The surface this nanobody covers is mostly helical, with a stretch of loop alongside, and it mixes aromatic rings and small alanines with polar and charged side chains. It belongs to an RNA polymerase sigma-70 factor from Bacteroidota, shown here in what may be a single domain.

The target: MIGYNQYSDQELTNLLKAGDREAFNEIYFRYSSLLYHYALNILQQEDECTDALQDVFVWLWVNQKKLNITCLKAYLMAAVKYKLTRVILASKKRAELLSRTYALKEMAVEEDSIEIKELKAAINDFVNNLPQRAKEIYQMSREQYLSNKEIASRLGITEKTVENQMTINLKKLKLHLGKMSFWSTFL

The starting nanobody: QVQLQESGGGLVQPGGSLRLSCAASGSISRIYLMGWYRQAPGKQREQVATITDLGSTNYADSVKGRFTISRDNAKNTVYLQMNSLKPEDTAVYYCNAEDMTRDGGSEESWGQGTQVTVSS

Residues are numbered sequentially along each chain, not by an antibody scheme. All structures and effects on binding described here are computed, not measured in a laboratory. Each step alters the baseline, the best design so far, and is compared with it.

True or false: Glu98→Asp, in the binder's CDR3, would boost predicted affinity? False; it goes down. Glu98 hydrogen-bonds to the target's Thr70 and rests against it, whereas the variant cannot be placed reliably on the target. Aspartate keeps the charge but is one carbon shorter, so reach probably matters. Glu98 stays.

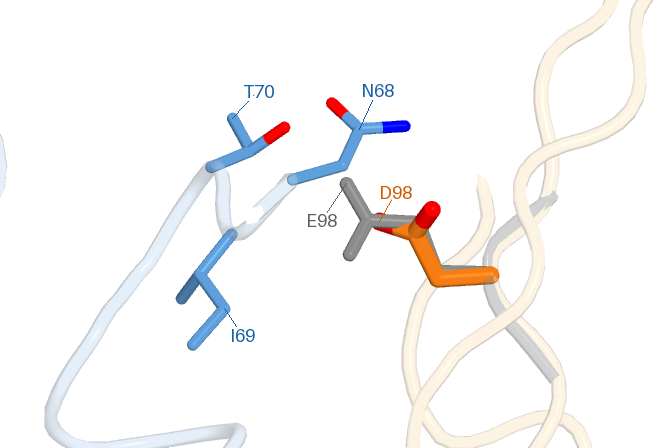
Glu98→Asp, laid onto the earlier pose near target Asn68, Ile69 and Thr70, with the old side chain gray, the new one orange and the target's residues blue. Here and below, any dashes link polar atoms that lie close in one sampled model; the text counts only contacts that most of the models share.

What effect does Met100→Phe, also in CDR3, have on modelled affinity? It decreases sharply. Met100 lies across the target's Tyr75, Ala78, Ala79 and Tyr82, and with phenylalanine no trustworthy arrangement emerges. Both side chains are hydrophobic, but a flexible one may fit this patch where a rigid ring cannot. The baseline stands.

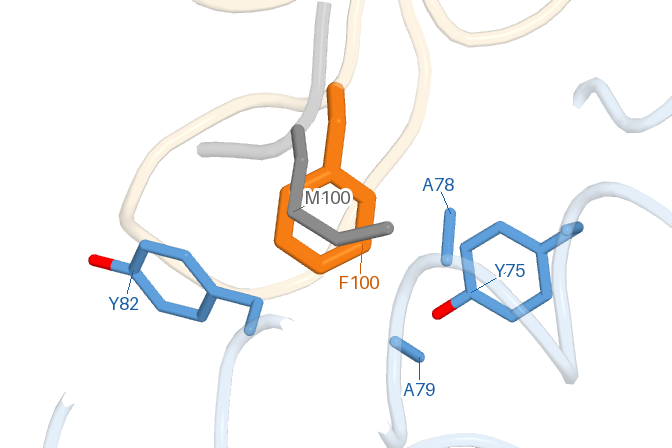
Met100→Phe beside target Tyr75, Ala78, Ala79 and Tyr82.

With Gly104→Arg in CDR3, is predicted binding tightened or loosened? Greatly loosened, by the look of it. Gly104 makes a backbone hydrogen bond to the target's Tyr75, while the variant's position is too uncertain to read contacts from. A long, charged side chain may be hard to accommodate in the design as it stands, and the change is dropped.

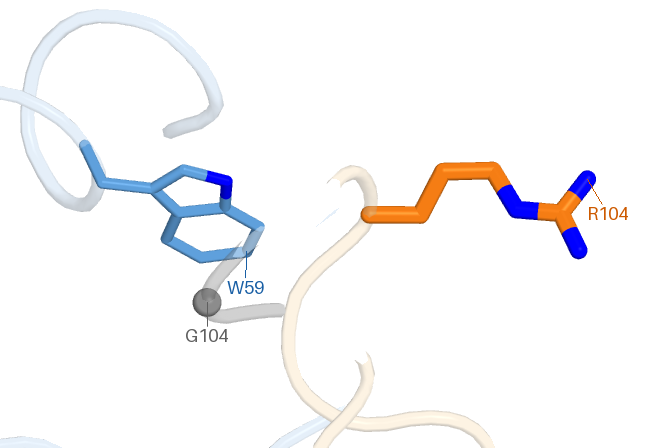
Gly104→Arg, laid onto the earlier pose near target Trp59.

Might Ser106→Glu reduce the binder's expected hold? Yes, severely. In CDR3, Ser106 sits against the target's Tyr75, but the glutamate variant finds no dependable fit. Extra length and a negative charge may be awkward beside that ring. Serine is retained.

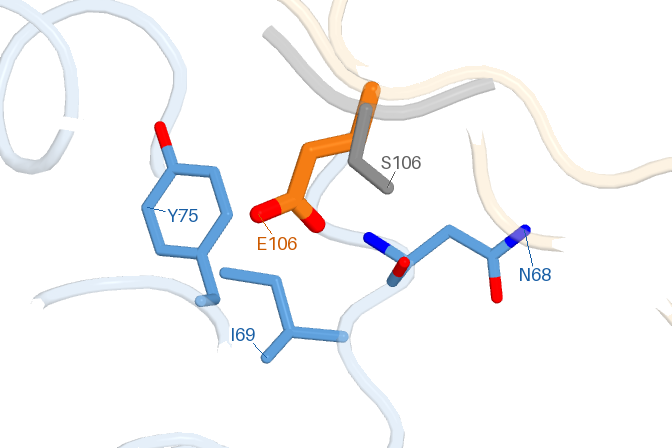
Ser106→Glu, laid onto the earlier pose near target Asn68, Ile69 and Tyr75.

True or false: the CDR3 pair Asp103→Glu + Gly105→Ala would raise computed affinity? False; it stays about level. Both old residues graze the target's Trp59, and Gly105 also brushes Tyr75. Now Glu103 has a backbone hydrogen bond with Trp59, Ala105 leans on that residue, and the binder shifts, with its Arg30 meeting the target's Tyr82. New contacts need not add up to a gain, and neither change is kept.

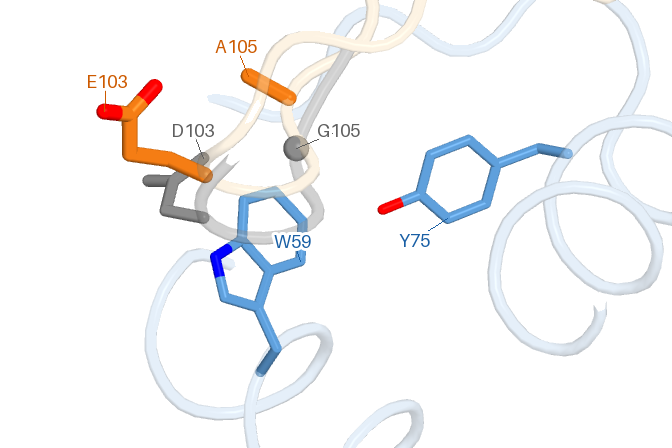
Asp103→Glu + Gly105→Ala beside target Trp59 and Tyr75.

How does Gly105→Phe affect predicted affinity? It increases. Where glycine only skims the target's Trp59 and Tyr75, phenylalanine nestles against Trp59, Asn63 and Lys66, and the binder's Arg30 also gains contact with Tyr82. The ring plausibly covers aromatic and aliphatic surface that glycine leaves bare. Phe105 joins the baseline.

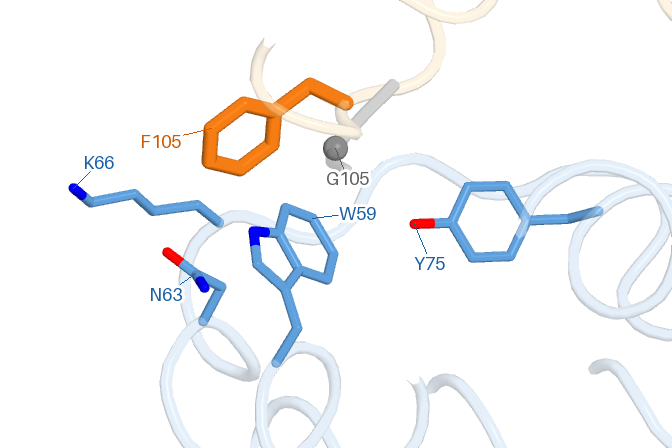
Gly105→Phe among target Trp59, Asn63, Lys66 and Tyr75.

Does Ile31→Val, in CDR1, tighten or loosen modelled binding? It appears to tighten it. Neither side chain keeps steady contact with the target, so any effect is probably indirect. The binder's neighboring Arg30 is no longer close to the target's Lys81, which may relieve repulsion between two positive charges. Val31 is carried forward.

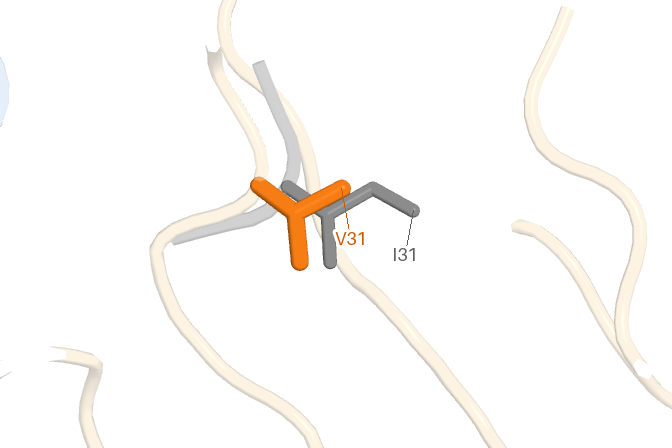
Ile31→Val, with no target residue close enough to draw.

Would Ser106→Gly weaken the predicted hold? Yes, considerably. In this baseline serine only brushes the target's Asn68 and Tyr75, and glycine does the same. Elsewhere, the binder's Leu54 loses contact with Met77, while its Ser29 gains a backbone hydrogen bond with Tyr82 and its Glu98 engages Thr70 more fully. These contacts do not explain so large a fall. With glutamate also faring badly, serine may help shape the loop, and it stays.

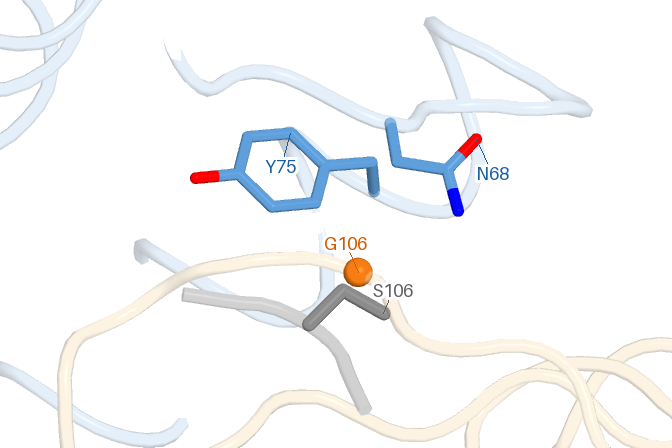
Ser106→Gly near target Asn68 and Tyr75.

True or false: with Phe105 and Val31 in place, Gly104→Arg would boost expected affinity? False; it drops steeply. The baseline has the backbone hydrogen bond from Gly104 to the target's Tyr75, and the variant again has no credible placement. The two adopted changes are apparently not enough to accommodate arginine, so the baseline is unchanged.

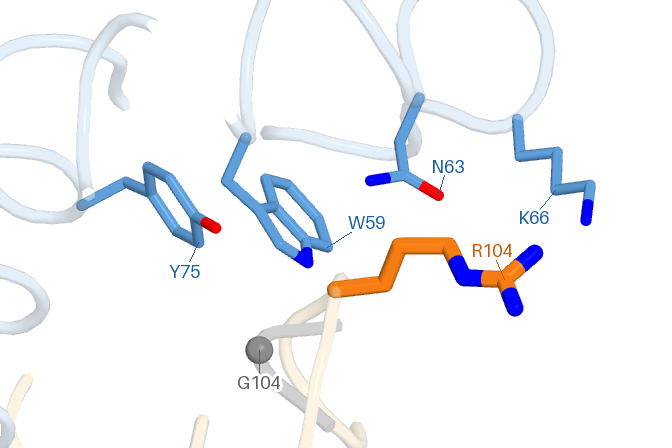
Gly104→Arg, laid onto the earlier pose near target Trp59, Asn63, Lys66 and Tyr75.

What does Arg30→Leu, in CDR1, do to computed affinity? Nothing discernible. Arginine lies against the target's Tyr82, and leucine keeps that contact while also reaching Ala78. This suggests that the carbon portion of the side chain matters more here than its charge. Without a gain, Arg30 remains.

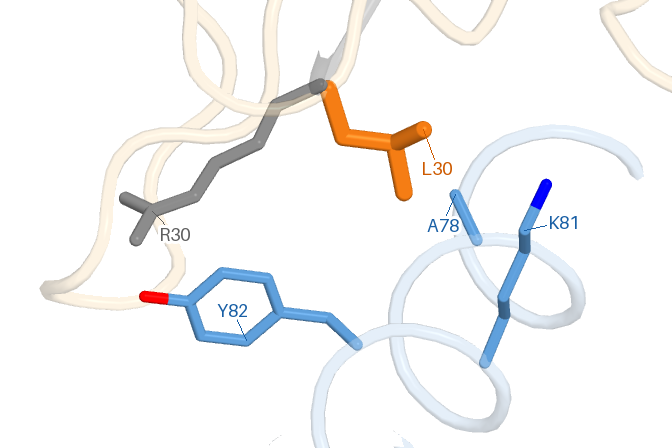
Arg30→Leu beside target Ala78, Lys81 and Tyr82.

With Glu98→Gly, does modelled binding become tighter or looser? Much looser, it seems. The hydrogen bond to the target's Thr70 disappears, and glycine offers no lasting contact in its place. Together with the aspartate result, this points to a need for a polar group on a long enough arm. Glu98 is kept.

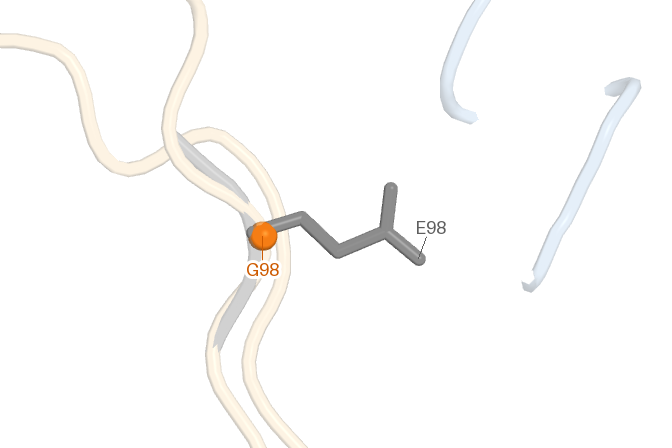
Glu98→Gly, with the old binder laid onto the new pose and no target residue close enough to draw.

May one expect Ser56→Glu + Gly104→Arg to reduce the binder's hold? No, the predicted hold becomes firmer. In CDR2, Ser56 has no steady partner, but Glu56 forms a salt bridge with the target's Lys73. Arg104 preserves the backbone hydrogen bond to Tyr75, forms a salt bridge with Asp55 and lies against Trp59, despite coming near the like-charged Arg86.

Arginine alone fares badly on this same baseline, so Glu56 makes the difference, perhaps by steadying an arrangement in which Arg104 can reach its partners. Glu56 is not tested alone, so the gain belongs to the pair, and both enter the baseline.

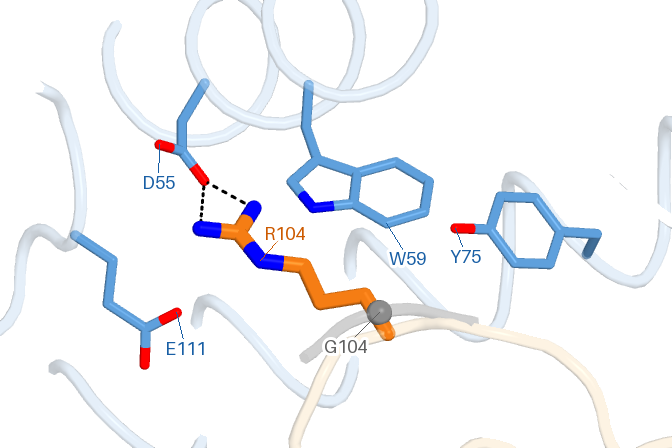
Gly104→Arg among target Asp55, Trp59, Tyr75 and Glu111.

True or false: Arg30→Val would improve predicted affinity? False; it declines. Valine still meets the target's Tyr82, as arginine does, so the contacts alone give no reason. Since leucine is tolerated on an earlier baseline, valine's shorter, beta-branched shape is a likelier cause than the lost charge. Arg30 stays.

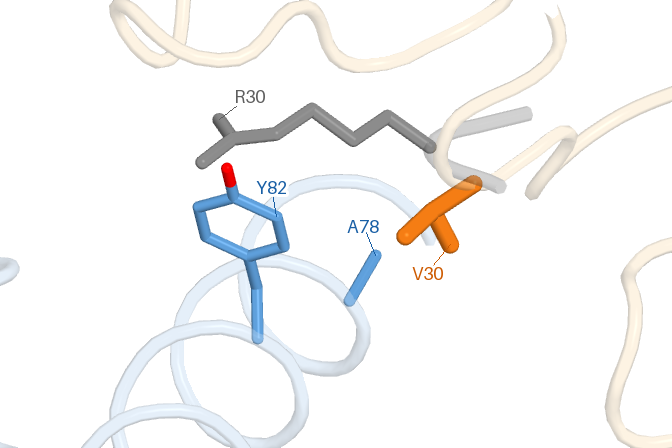
Arg30→Val near target Ala78 and Tyr82, with the old binder laid onto the new pose.

How does modelled affinity respond to Met100→Ala? It decreases greatly. Alanine retains contact with the target's Tyr75 but gives up Ala78, Ala79 and Tyr82. The binder also moves, so its Leu54 leaves Tyr38 and its Arg104 loses Asp55 and Trp59. With alanine seemingly too small and phenylalanine too bulky or stiff, methionine looks like a fitted anchor for the wider interface, and it is retained.

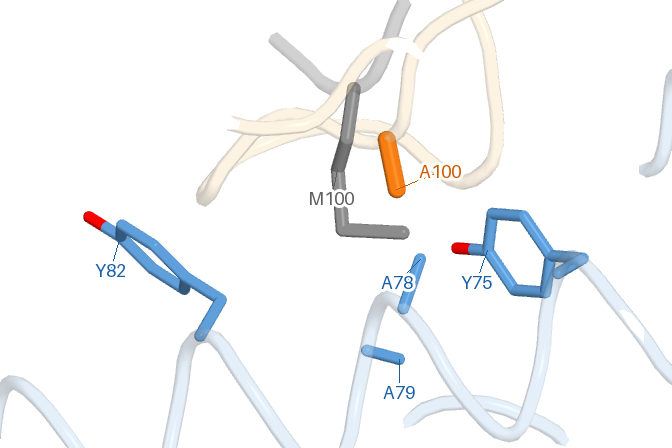
Met100→Ala beside target Tyr75, Ala78, Ala79 and Tyr82.

Is expected binding tightened or loosened by the reversal Phe105→Gly? Markedly loosened, to all appearances. The ring's contacts with the target's Trp59, Asn63 and Lys66 dwindle to a glancing touch on Trp59, and the binder changes position. This supports the idea that the ring's coverage matters even with the new salt bridges in the baseline. Phe105 stays.

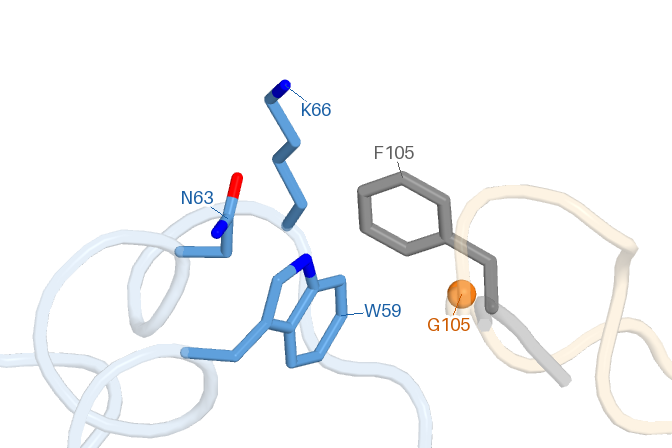
Phe105→Gly near target Trp59, Asn63 and Lys66.

Could Leu33→Gly, in CDR1, lessen the computed hold? Yes, by a wide margin. Leucine only grazes the target's Cys71 and Ala74, glycine has no steady contact, and the binder shifts. Such light contacts hardly account for the loss, so leucine may also support the binder's own loops. The change is not adopted.

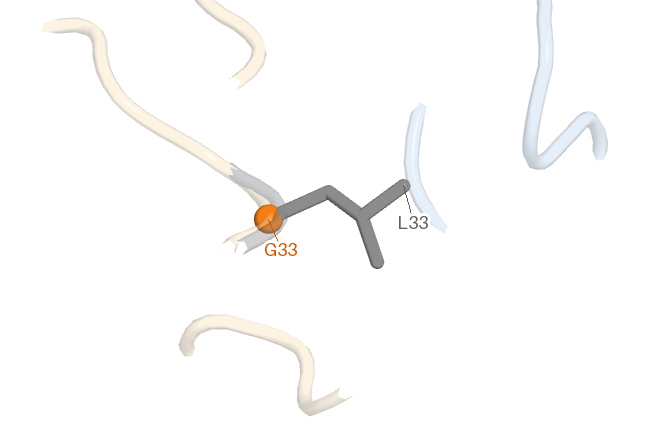
Leu33→Gly, with the old binder laid onto the new pose and no target residue close enough to draw.

The best design overall carries Ile31→Val + Ser56→Glu + Gly104→Arg + Gly105→Phe. It is predicted to bind far better than the starting nanobody, although its modelled interface is only moderately certain.

Its sequence: QVQLQESGGGLVQPGGSLRLSCAASGSISRVYLMGWYRQAPGKQREQVATITDLGETNYADSVKGRFTISRDNAKNTVYLQMNSLKPEDTAVYYCNAEDMTRDRFSEESWGQGTQVTVSS

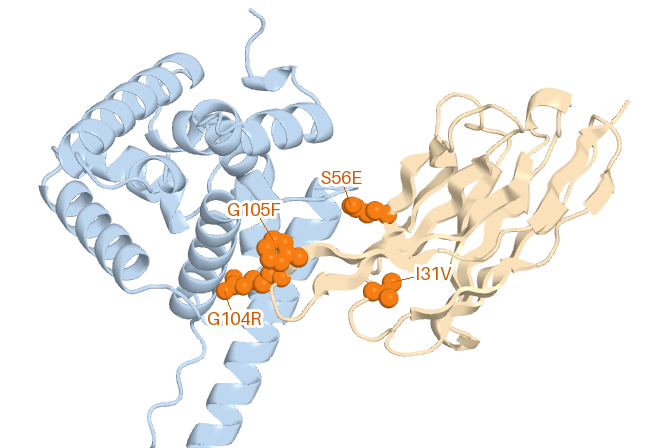
The whole final complex, with the target pale blue, the binder pale orange and the side chains that differ from the start as orange spheres.

The predictions favor a binder that covers this target's aromatic patches with well-fitted hydrophobic side chains. Methionine at binder position 100 spans the target's Tyr75, Ala78, Ala79 and Tyr82, and an aromatic ring at 105 covers Trp59, Asn63 and Lys66. Position 30 suits arginine or leucine against Tyr82. The binder's Tyr32, on Ala74, Tyr75 and Ala78, and its Leu54, on Tyr38, add further cover, though neither is varied.

Among polar contacts, the models prefer a full-length glutamate at 98 for the target's Thr70, and glutamate at 56 together with arginine at 104 for Lys73 and Asp55. The binder's Asp53, also untested, pairs with Lys81. Away from direct contact, valine is favored over isoleucine at 31.

The predictions argue against shortening Glu98, putting phenylalanine or alanine at 100, using valine at 30, and introducing Arg104 without Glu56. They also disfavor glycine at 33, 105 or 106 and glutamate at 106, so even residues that only skim the target deserve care.